# Antibody Fv variants against Pseudomonas prophage PSSB64-02

The target was prophage PSSB64-02 from Pseudomonas, with this sequence: MTLHQATIDEARDCARLFRLGRDIEGALKMVELIDRSMPLLGEMSAVDQAKGAQVLGEILACQERQDWIGLADWLEVEFVELF

The starting Fv, numbered sequentially along each chain: VH: EVQLVESGGGLVQPGGSLRLSCAASGFTFSNYTMNWVRQAPGKGLEWVGEINPKLFSYTTHYAESVKGRFTISRDDSKNSLYLQMNSLKTEDTAVYYCARDPYEFDGFNPTYDEEMPWGQGTTVTVSS VL: DIVMTQTPLSLSVTPGQPASISCKSSQSFDGPLGKMEFNWVLQKPGQSPQRLIYEVSNRASGVPDRFSGSGSGTDFTLKISRVEAEDVGVYYCMQSLYGLTFGQGTKLEIK

A model of the two together, with the target as the first chain:
């Protein structure tokens, strides 16, 4: 399994936790996911890096306003598309 | 006031090594990708490579002409960018500039800066 | 491999007359935030390069409004409506999306 595919699978698992209302577990898994994703983004173009940062910013905005379903949607669609 | 100041240039024989430094001030150095660009005498500008900010794990990219011979590093605590040049060739003779990328990554909030400052350059001469 | 091709490579212009420089690239540079990462850089004699135009058509701070940039896709143009003596130097097109790539440069001289 490629690092990209593993990252996609982890993002979907993380989104699943948020949809189940397991937001503490989801948040902890999301920290690990983001940490492992940053070097992958670092190997990409400037456009993909800025797009990735923008997507992560929206995910964190969802977390700040406690929009757990919106956060899950971002993880499953926009975040996955980075890879 | 944004400033970039290169140093460490000099005369070196083919096959030798040099380490260049770029001292940055007037901006949050750790939020930006930094570049090395060179200019051979009487020639145009040529990109050497880049180093990304800590957010992207300090990943580096190099022009093919220097890959494997040059290493870019940075020390955010000293606001300093470095270029280690090994196995130097006569075609590496140039003025070397550091330049700041226009994207600032203040956490996950990318912004675009209209300023793209360049240093004054430091001269490297590779000759026998 | 990104290639940026400038034409002409040299211009000799009478003061007060217009100048135009073309740059063609091997690919587009559609950047994040809906912006294209295409720039014009001027290197005046004995000086470091300085960015004149960013995102195709935006003038950097302090750049006179006689400079204008335009283009789309892979075709870009820098225009100087009335050349002045202070405009002498070498003009480079530059992409800033995938590292930096420069055109060959266009040397502008006063007749």
């Amino acid at each position: 399994m490629t690092l990209h595919q593993a990252t996609i699978d982890e993002a979907r698992d993380c989104a699943r936790l948020f949809r189940l209302g397991r937001d503490i577990e989801g948040a902890l898994k999301m920290v690990e996911l983001i940490d492992r994703s940053m070097p992958l983004l670092g190997e990409m173009s400037a456009v993909d890096q800025a797009k990735g940062a923008q997507v992560l910013g929206e995910i964190l905005a969802c977390q700040e306003r406690q929009d757990w379903i919106g956060l899950a949607d971002w993880l499953e669609v926009e975040f996955v598309e980075l890879f | 006031e944004v400033q970039l100041v290169e140093s460490g240039g000099g005369l070196v024989q083919p096959g030798g090594s040099l380490r260049l430094s770029c001292a940055a001030s007037g901006f949050t150095f750790s939020n930006y990708t930094m570049n090395w660009v060179r200019q051979a005498p009487g020639k145009g500008l040529e990109w050497v490579g880049e180093i990304n900010p800590k957010l992207f794990s300090y990943t580096t990219h190099y022009a093919e002409s220097v890959k494997g011979r040059f290493t870019i590093s940075r020390d955010d605590s000293k606001n300093s960018l470095y270029l280690q040049m090994n196995s130097l060739k006569t075609e590496d003779t140039a003025v070397y500039y550091c330049a700041r990328d226009p994207y600032e990554f203040d956490g996950f909030n990318p912004t675009y800066d209209e300023e793209m400052p360049w240093g004054q350059g430091t001269t490297v001469t590779v000759s026998s | 491999d990104i290639v940026m091709t400038q034409t002409p490579l040299s211009l000799s212009v009478t003061p007060g007359q217009p100048a135009s420089i073309s740059c063609k690239s091997s690919q587009s540079f559609d950047g994040p935030l809906g912006k294209m990462e295409f720039n014009w850089v001027l290197q005046k004699p004995g000086q470091s390069p300085q960015r004149l135009i960013y995102e195709v058509s935006n003038r950097a701070s302090g750049v006179p409004d006689r400079f204008s940039g335009s283009g789309s896709g892979t075709d870009f143009t820098l225009k100087i409506s009335r050349v002045e003596a202070e405009d002498v130097g070498v003009y480079y097109c530059m992409q800033s999306l995938y590292g930096l790539t420069f055109g060959q440069g266009t040397k502008l001289e006063i007749k």

All structures and outcomes here came from computational prediction, and none was confirmed by experiment.

## Heavy Asn52 and the target backbone

Design 1 carried heavy N52W + light Y98W. Heavy Asn52, in CDR-H2, had hydrogen-bonded to the backbone of target Gly42, while light Tyr98, in CDR-L3, had rested on target Ser45. In predicted binding, the variant was severely impaired relative to the starting baseline. It could not be placed reliably on the target. Either tryptophan may have been too bulky, but their effects could not be separated.

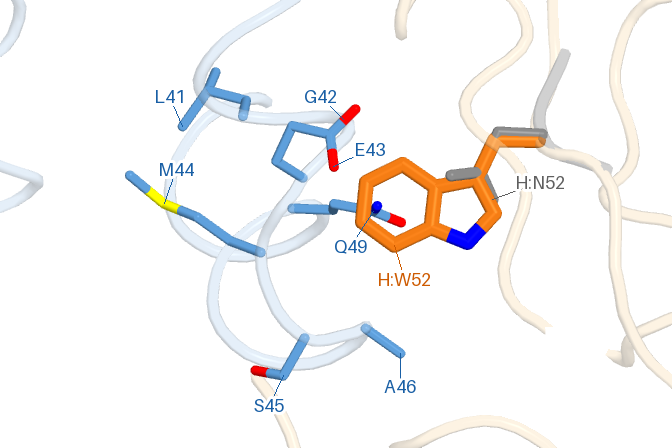
Heavy N52W near target Leu41 to Ala46, with the old side chain gray, the new one orange and target residues blue. Each close-up shows one of several predicted models, with close polar atoms joined by dashes; a bond that most other predictions lack is treated as absent in the text.

Design 2 made heavy N52Y alone, replacing the amide that bonded to target Gly42. With this edit, binding was expected to be far poorer than the baseline's. No dependable pose emerged. A bond to the target backbone requires close approach, and a tyrosine ring probably could not fit where the short asparagine had.

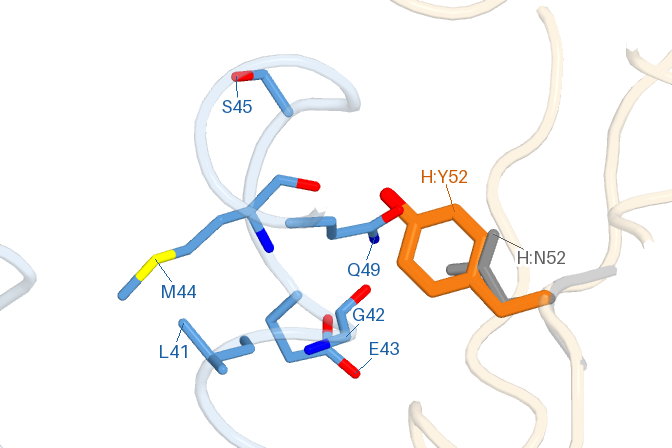
Heavy N52Y laid onto the earlier pose, near target Leu41 to Ser45.

## CDR-H2 and CDR-H3 against the target helices

Design 3 introduced heavy Y103W in CDR-H3, where the tyrosine had only grazed target Ala50. The Fv bearing it was predicted to hold the target better than the baseline, and it became the new baseline. The tryptophan made no consistent target contact in this model, so the contacts did not explain the gain. The larger ring may have helped support the loop.

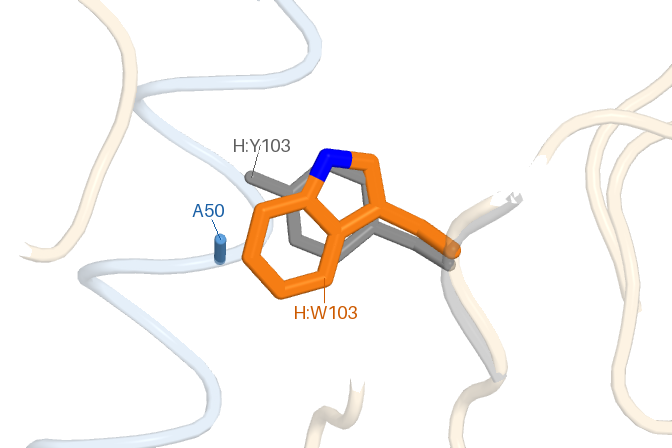
Heavy Y103W with target Ala50.

Design 4 made heavy F56H in CDR-H2. The phenylalanine had nestled among target Met38, Leu41, Gly42 and Gln49. Recognition of the target was predicted to deteriorate sharply, and the edit was dropped. The modelled complex was too uncertain to assign contacts. Histidine is smaller and more polar, which likely suited this largely nonpolar patch poorly.

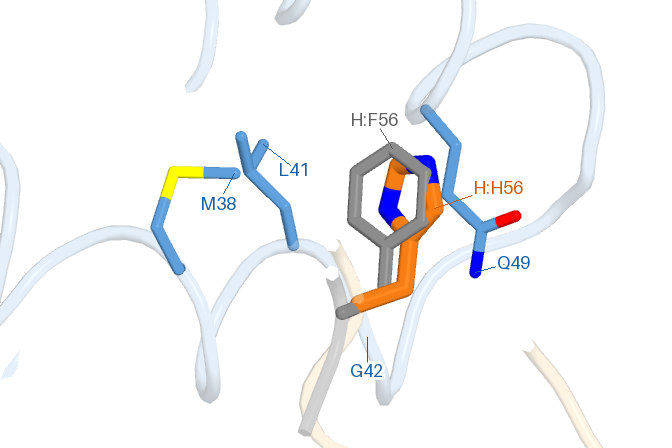
Heavy F56H laid onto the earlier pose, with target Met38, Leu41, Gly42 and Gln49.

Design 5 tested heavy F105V in CDR-H3, whose ring had lain across target Gln49, Ala50 and Ala53. Placed in the baseline, the edit shifted computed binding strongly for the worse. No clear binding geometry remained. Alanines leave a shallow surface on a helix, and valine was probably too short to cover it.

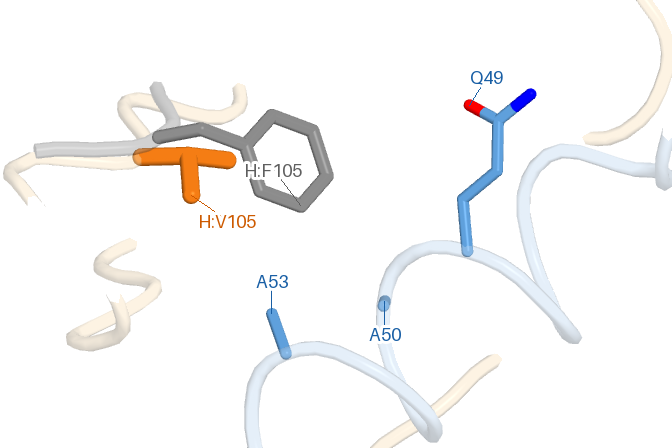
Heavy F105V with target Gln49, Ala50 and Ala53.

Design 6 repeated heavy N52Y, now alongside heavy Trp103, again replacing the hydrogen-bond partner of target Gly42. In modelled binding, this variant was greatly impaired. Its placement was again unreliable, suggesting that the altered CDR-H3 could not compensate for a large ring at this position.

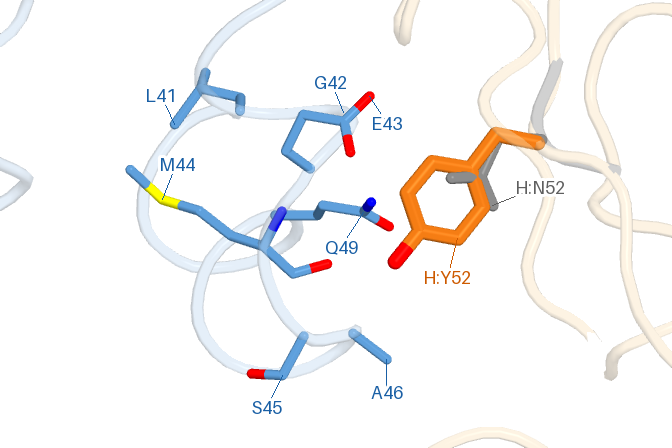
Heavy N52Y laid onto the earlier pose, near target Leu41 to Ala46 and Gln49.

Design 7 made heavy L55D in CDR-H2, where leucine had leaned on target Met38. With aspartate there, binding was expected to be much poorer. The prediction settled on no convincing complex. A short, charged side chain beside methionine would likely lose nonpolar contact and pay a penalty for shedding water.

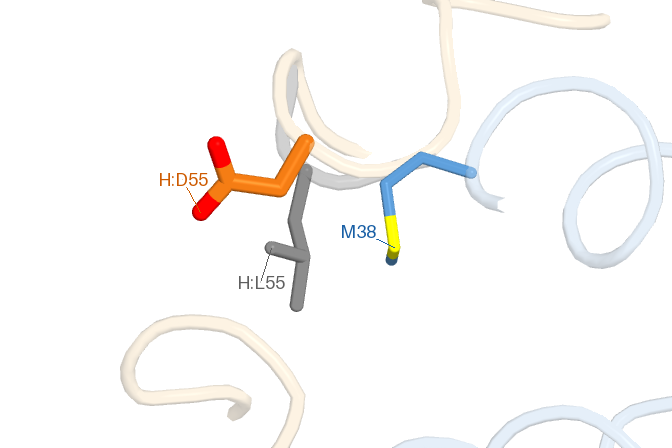
Heavy L55D laid onto the earlier pose, with target Met38.

Design 8 introduced heavy F108L in CDR-H3. The phenylalanine had spanned target Met38, Ala53, Leu56, Gly57 and Leu60. The Fv bearing leucine was predicted to bind far less well than the baseline. Its position on the target was uncertain. Hydrophobicity alone was apparently insufficient, perhaps because this broad patch needed the reach and flat face of a ring.

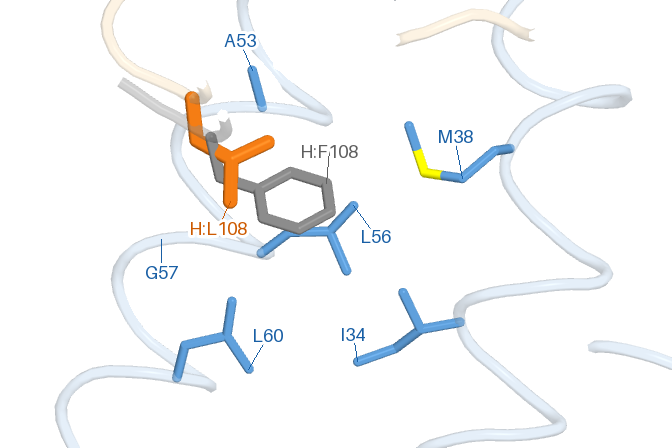
Heavy F108L with target Ile34, Met38, Ala53, Leu56, Gly57 and Leu60.

Design 9 made heavy F108N, replacing the same ring on that nonpolar patch with a small amide. Recognition was predicted to deteriorate, and the baseline stood. The asparagine only brushed target Ala53, and heavy Phe56 lost its contact with target Met38. Both replacements pointed to a need for the ring, though the contacts did not explain why asparagine cost less than leucine.

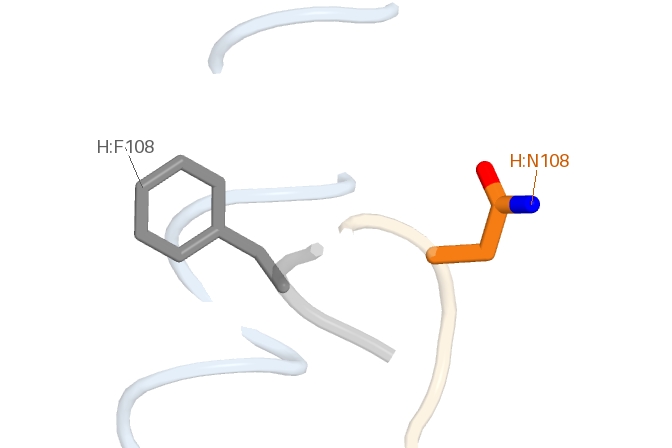
Heavy F108N, with the earlier binder laid onto the new pose.

Design 10 tested heavy S57F in CDR-H2, where serine had sat against target Pro39. Added to the baseline, the edit caused a large unfavorable shift in predicted binding. No trustworthy pose was obtained. A space that suited serine probably had too little room for a phenyl ring.

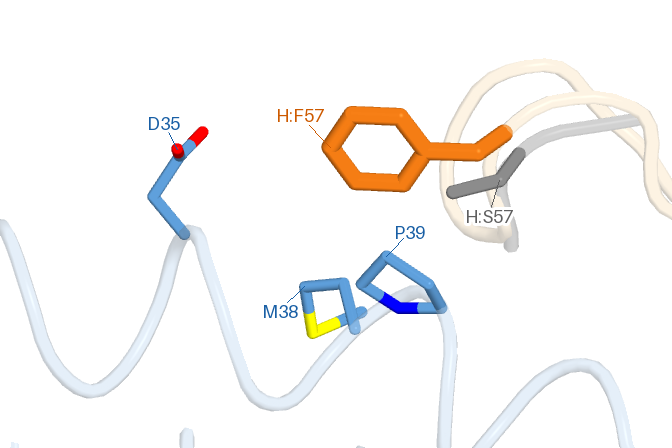
Heavy S57F with target Asp35, Met38 and Pro39.

Design 11 made heavy F105L, returning to the ring over target Gln49, Ala50 and Ala53. The variant's computed binding was severely impaired. Its contacts could not be read with confidence. Leucine reaches farther than valine, yet neither substituted for phenylalanine, suggesting that this shallow surface favored a broad, flat side chain.

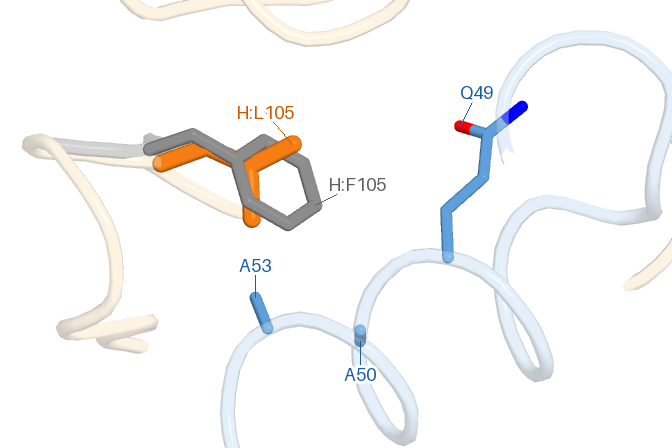
Heavy F105L with target Gln49, Ala50 and Ala53.

Design 12 introduced heavy F56S at the ring that met target Met38, Leu41, Gly42 and Gln49. With serine there, binding was expected to be far poorer. The Fv had no well-defined placement. Such a small polar residue would probably have left most of the patch uncovered.

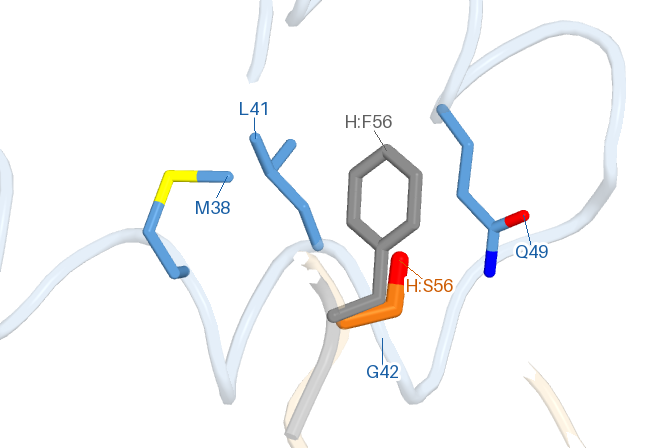
Heavy F56S laid onto the earlier pose, with target Met38, Leu41, Gly42 and Gln49.

Design 13 made heavy F56Y, adding a hydroxyl to the ring in that same patch. The Fv bearing tyrosine was predicted to hold the target much worse than the baseline. It too lacked a reliable pose. The hydroxyl may have been crowded or buried without a partner. Together, histidine, serine and tyrosine implied a site sensitive to both size and polarity.

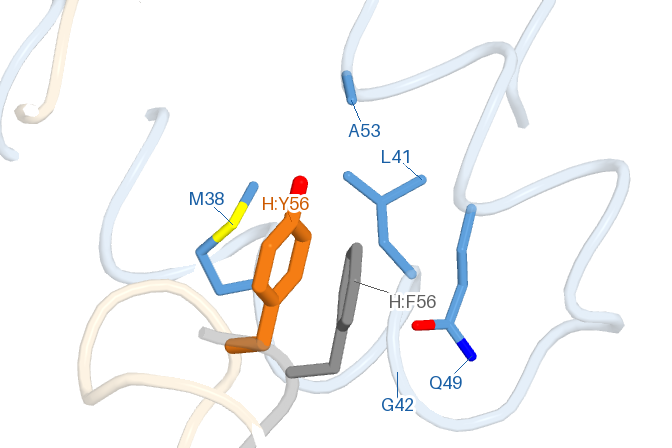
Heavy F56Y with target Met38, Leu41, Gly42, Gln49 and Ala53.

## The light-chain loops and CDR-H3 around target Ser45 to Gln54

Design 14 tested light K35S in CDR-L1, where lysine had made no lasting target contact. Placed in the baseline, the edit shifted predicted binding strongly for the better and was carried forward. Serine made no steady contact either, but light Leu33 took over from light Pro32 against target Val47. Light Leu97 also regained a backbone-to-backbone hydrogen bond with target Ala46, seen in the starting design. The benefit was probably indirect, with the light-chain loops settling differently once the long, charged side chain was gone.

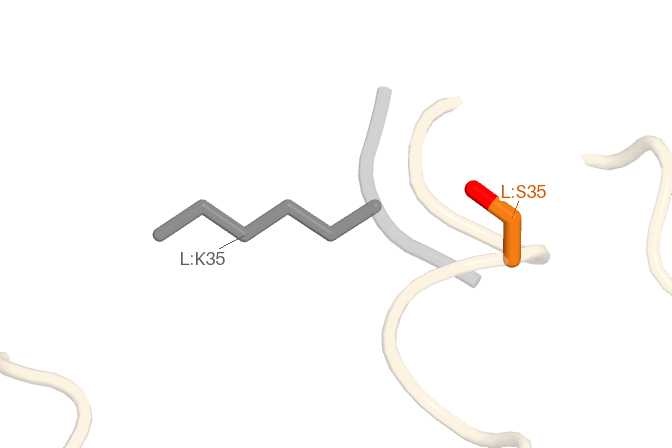
Light K35S, with the earlier binder laid onto the new pose.

Design 15 combined heavy F105R + light Y98I. The phenylalanine had covered target Gln49, Ala50 and Ala53, and the tyrosine had touched target Ser45. In predicted binding, the variant was greatly impaired. No credible arrangement of the complex emerged. Earlier edits at heavy Phe105 made the loss of that ring a plausible cause, but the light-chain edit's share remained unknown.

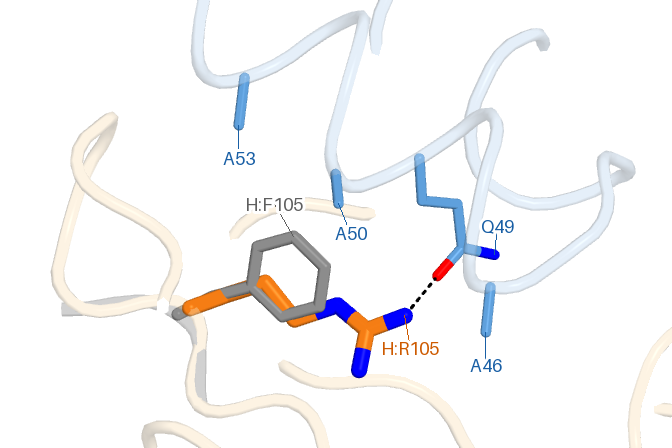
Heavy F105R with target Ala46, Gln49, Ala50 and Ala53.

Design 16 carried light L33E + G34V in CDR-L1. The leucine had rested on target Val47, while the glycine had no regular target partner. With both edits, binding was expected to be better, and this design became the baseline. Light Glu33 kept the contact with target Val47 and also lay against target Lys51, forming a salt bridge. Light Val34 skimmed target Val47, and light Tyr98 gained contact with target Met44. Either charge pairing or a stiffer loop could have helped; this design alone could not distinguish them.

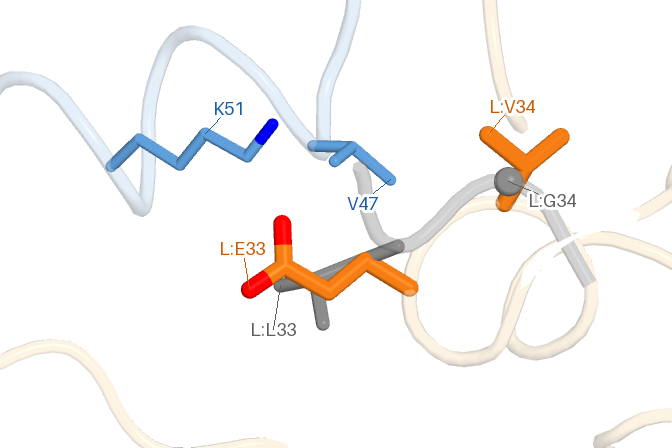
Light L33E + G34V with target Val47 and Lys51.

Design 17 made heavy P110F in CDR-H3, where proline had met target Ala50, Ala53 and Gln54. With phenylalanine there, binding was predicted to be poorer, and the edit was not kept. The new ring touched the same residues, but light Tyr98 lost target Met44. Proline's compact, constrained shape may have set a loop geometry that suited the wider interface.

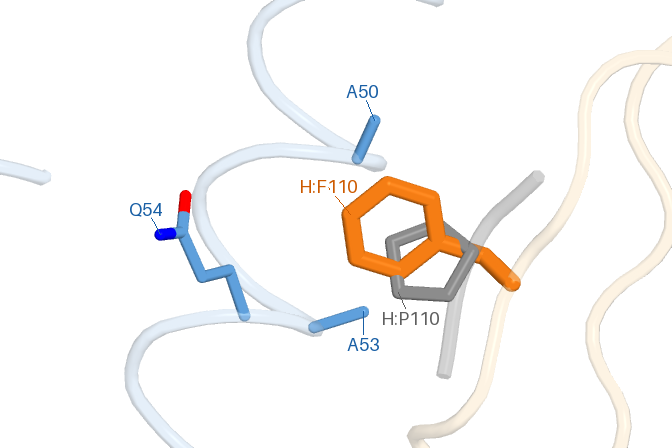
Heavy P110F with target Ala50, Ala53 and Gln54.

Design 18 introduced light E33L, replacing the glutamate that touched target Val47 and paired with target Lys51. The Fv bearing it was predicted to bind about as well as the baseline, which was retained. Leucine contacted both residues without a salt bridge, and light Val34 now packed against target Val47. Because this variant amounted to design 14 plus light G34V, the valine appeared sufficient for the gain in design 16, and the salt bridge dispensable.

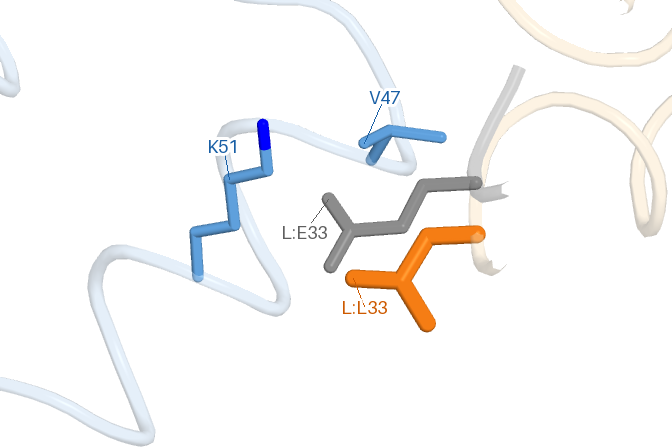
Light E33L with target Val47 and Lys51.

## The interface as a whole

Design 16 was the overall best, with predicted binding far better than that of the start. It carried heavy Y103W and light K35S + L33E + G34V.

Its sequence: VH: EVQLVESGGGLVQPGGSLRLSCAASGFTFSNYTMNWVRQAPGKGLEWVGEINPKLFSYTTHYAESVKGRFTISRDDSKNSLYLQMNSLKTEDTAVYYCARDPWEFDGFNPTYDEEMPWGQGTTVTVSS VL: DIVMTQTPLSLSVTPGQPASISCKSSQSFDGPEVSMEFNWVLQKPGQSPQRLIYEVSNRASGVPDRFSGSGSGTDFTLKISRVEAEDVGVYYCMQSLYGLTFGQGTKLEIK

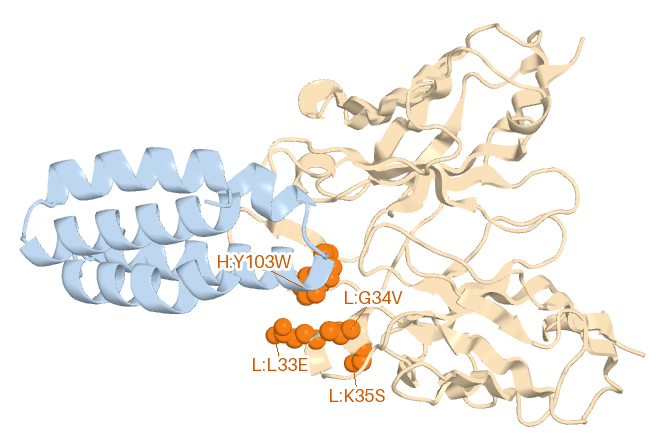
The final complex, with the target pale blue, the binder pale orange and side chains that differ from the start as orange spheres.

The predictions favored phenylalanine at heavy positions 56, 105 and 108, covering the largely nonpolar surface around target Met38, Leu41, Ala50, Ala53 and Leu56. Every replacement tried there lowered predicted binding, even conservative ones. Around those rings, they favored a compact hydrogen-bond donor at heavy Asn52, a nonpolar residue at heavy Leu55, a small one at heavy Ser57 and proline at heavy position 110. Tryptophan was preferred to tyrosine at heavy position 103, and it reached target Ala50 in the final model. That model also showed a hydrogen bond from heavy framework His61 to target Glu43, whose importance was untested.

On the light chain, Leu97 and Tyr98 lay along target Met44 to Val47. The predictions favored serine over lysine at light position 35 and valine over glycine at light position 34, while light position 33 accepted either glutamate or leucine. The room for improvement thus appeared to lie in loop positions with little direct target contact. The changes to avoid, according to the predictions, were large rings at heavy positions 52, 57 or 110, an acidic residue at heavy position 55, and smaller or more polar substitutes for the three central phenylalanines.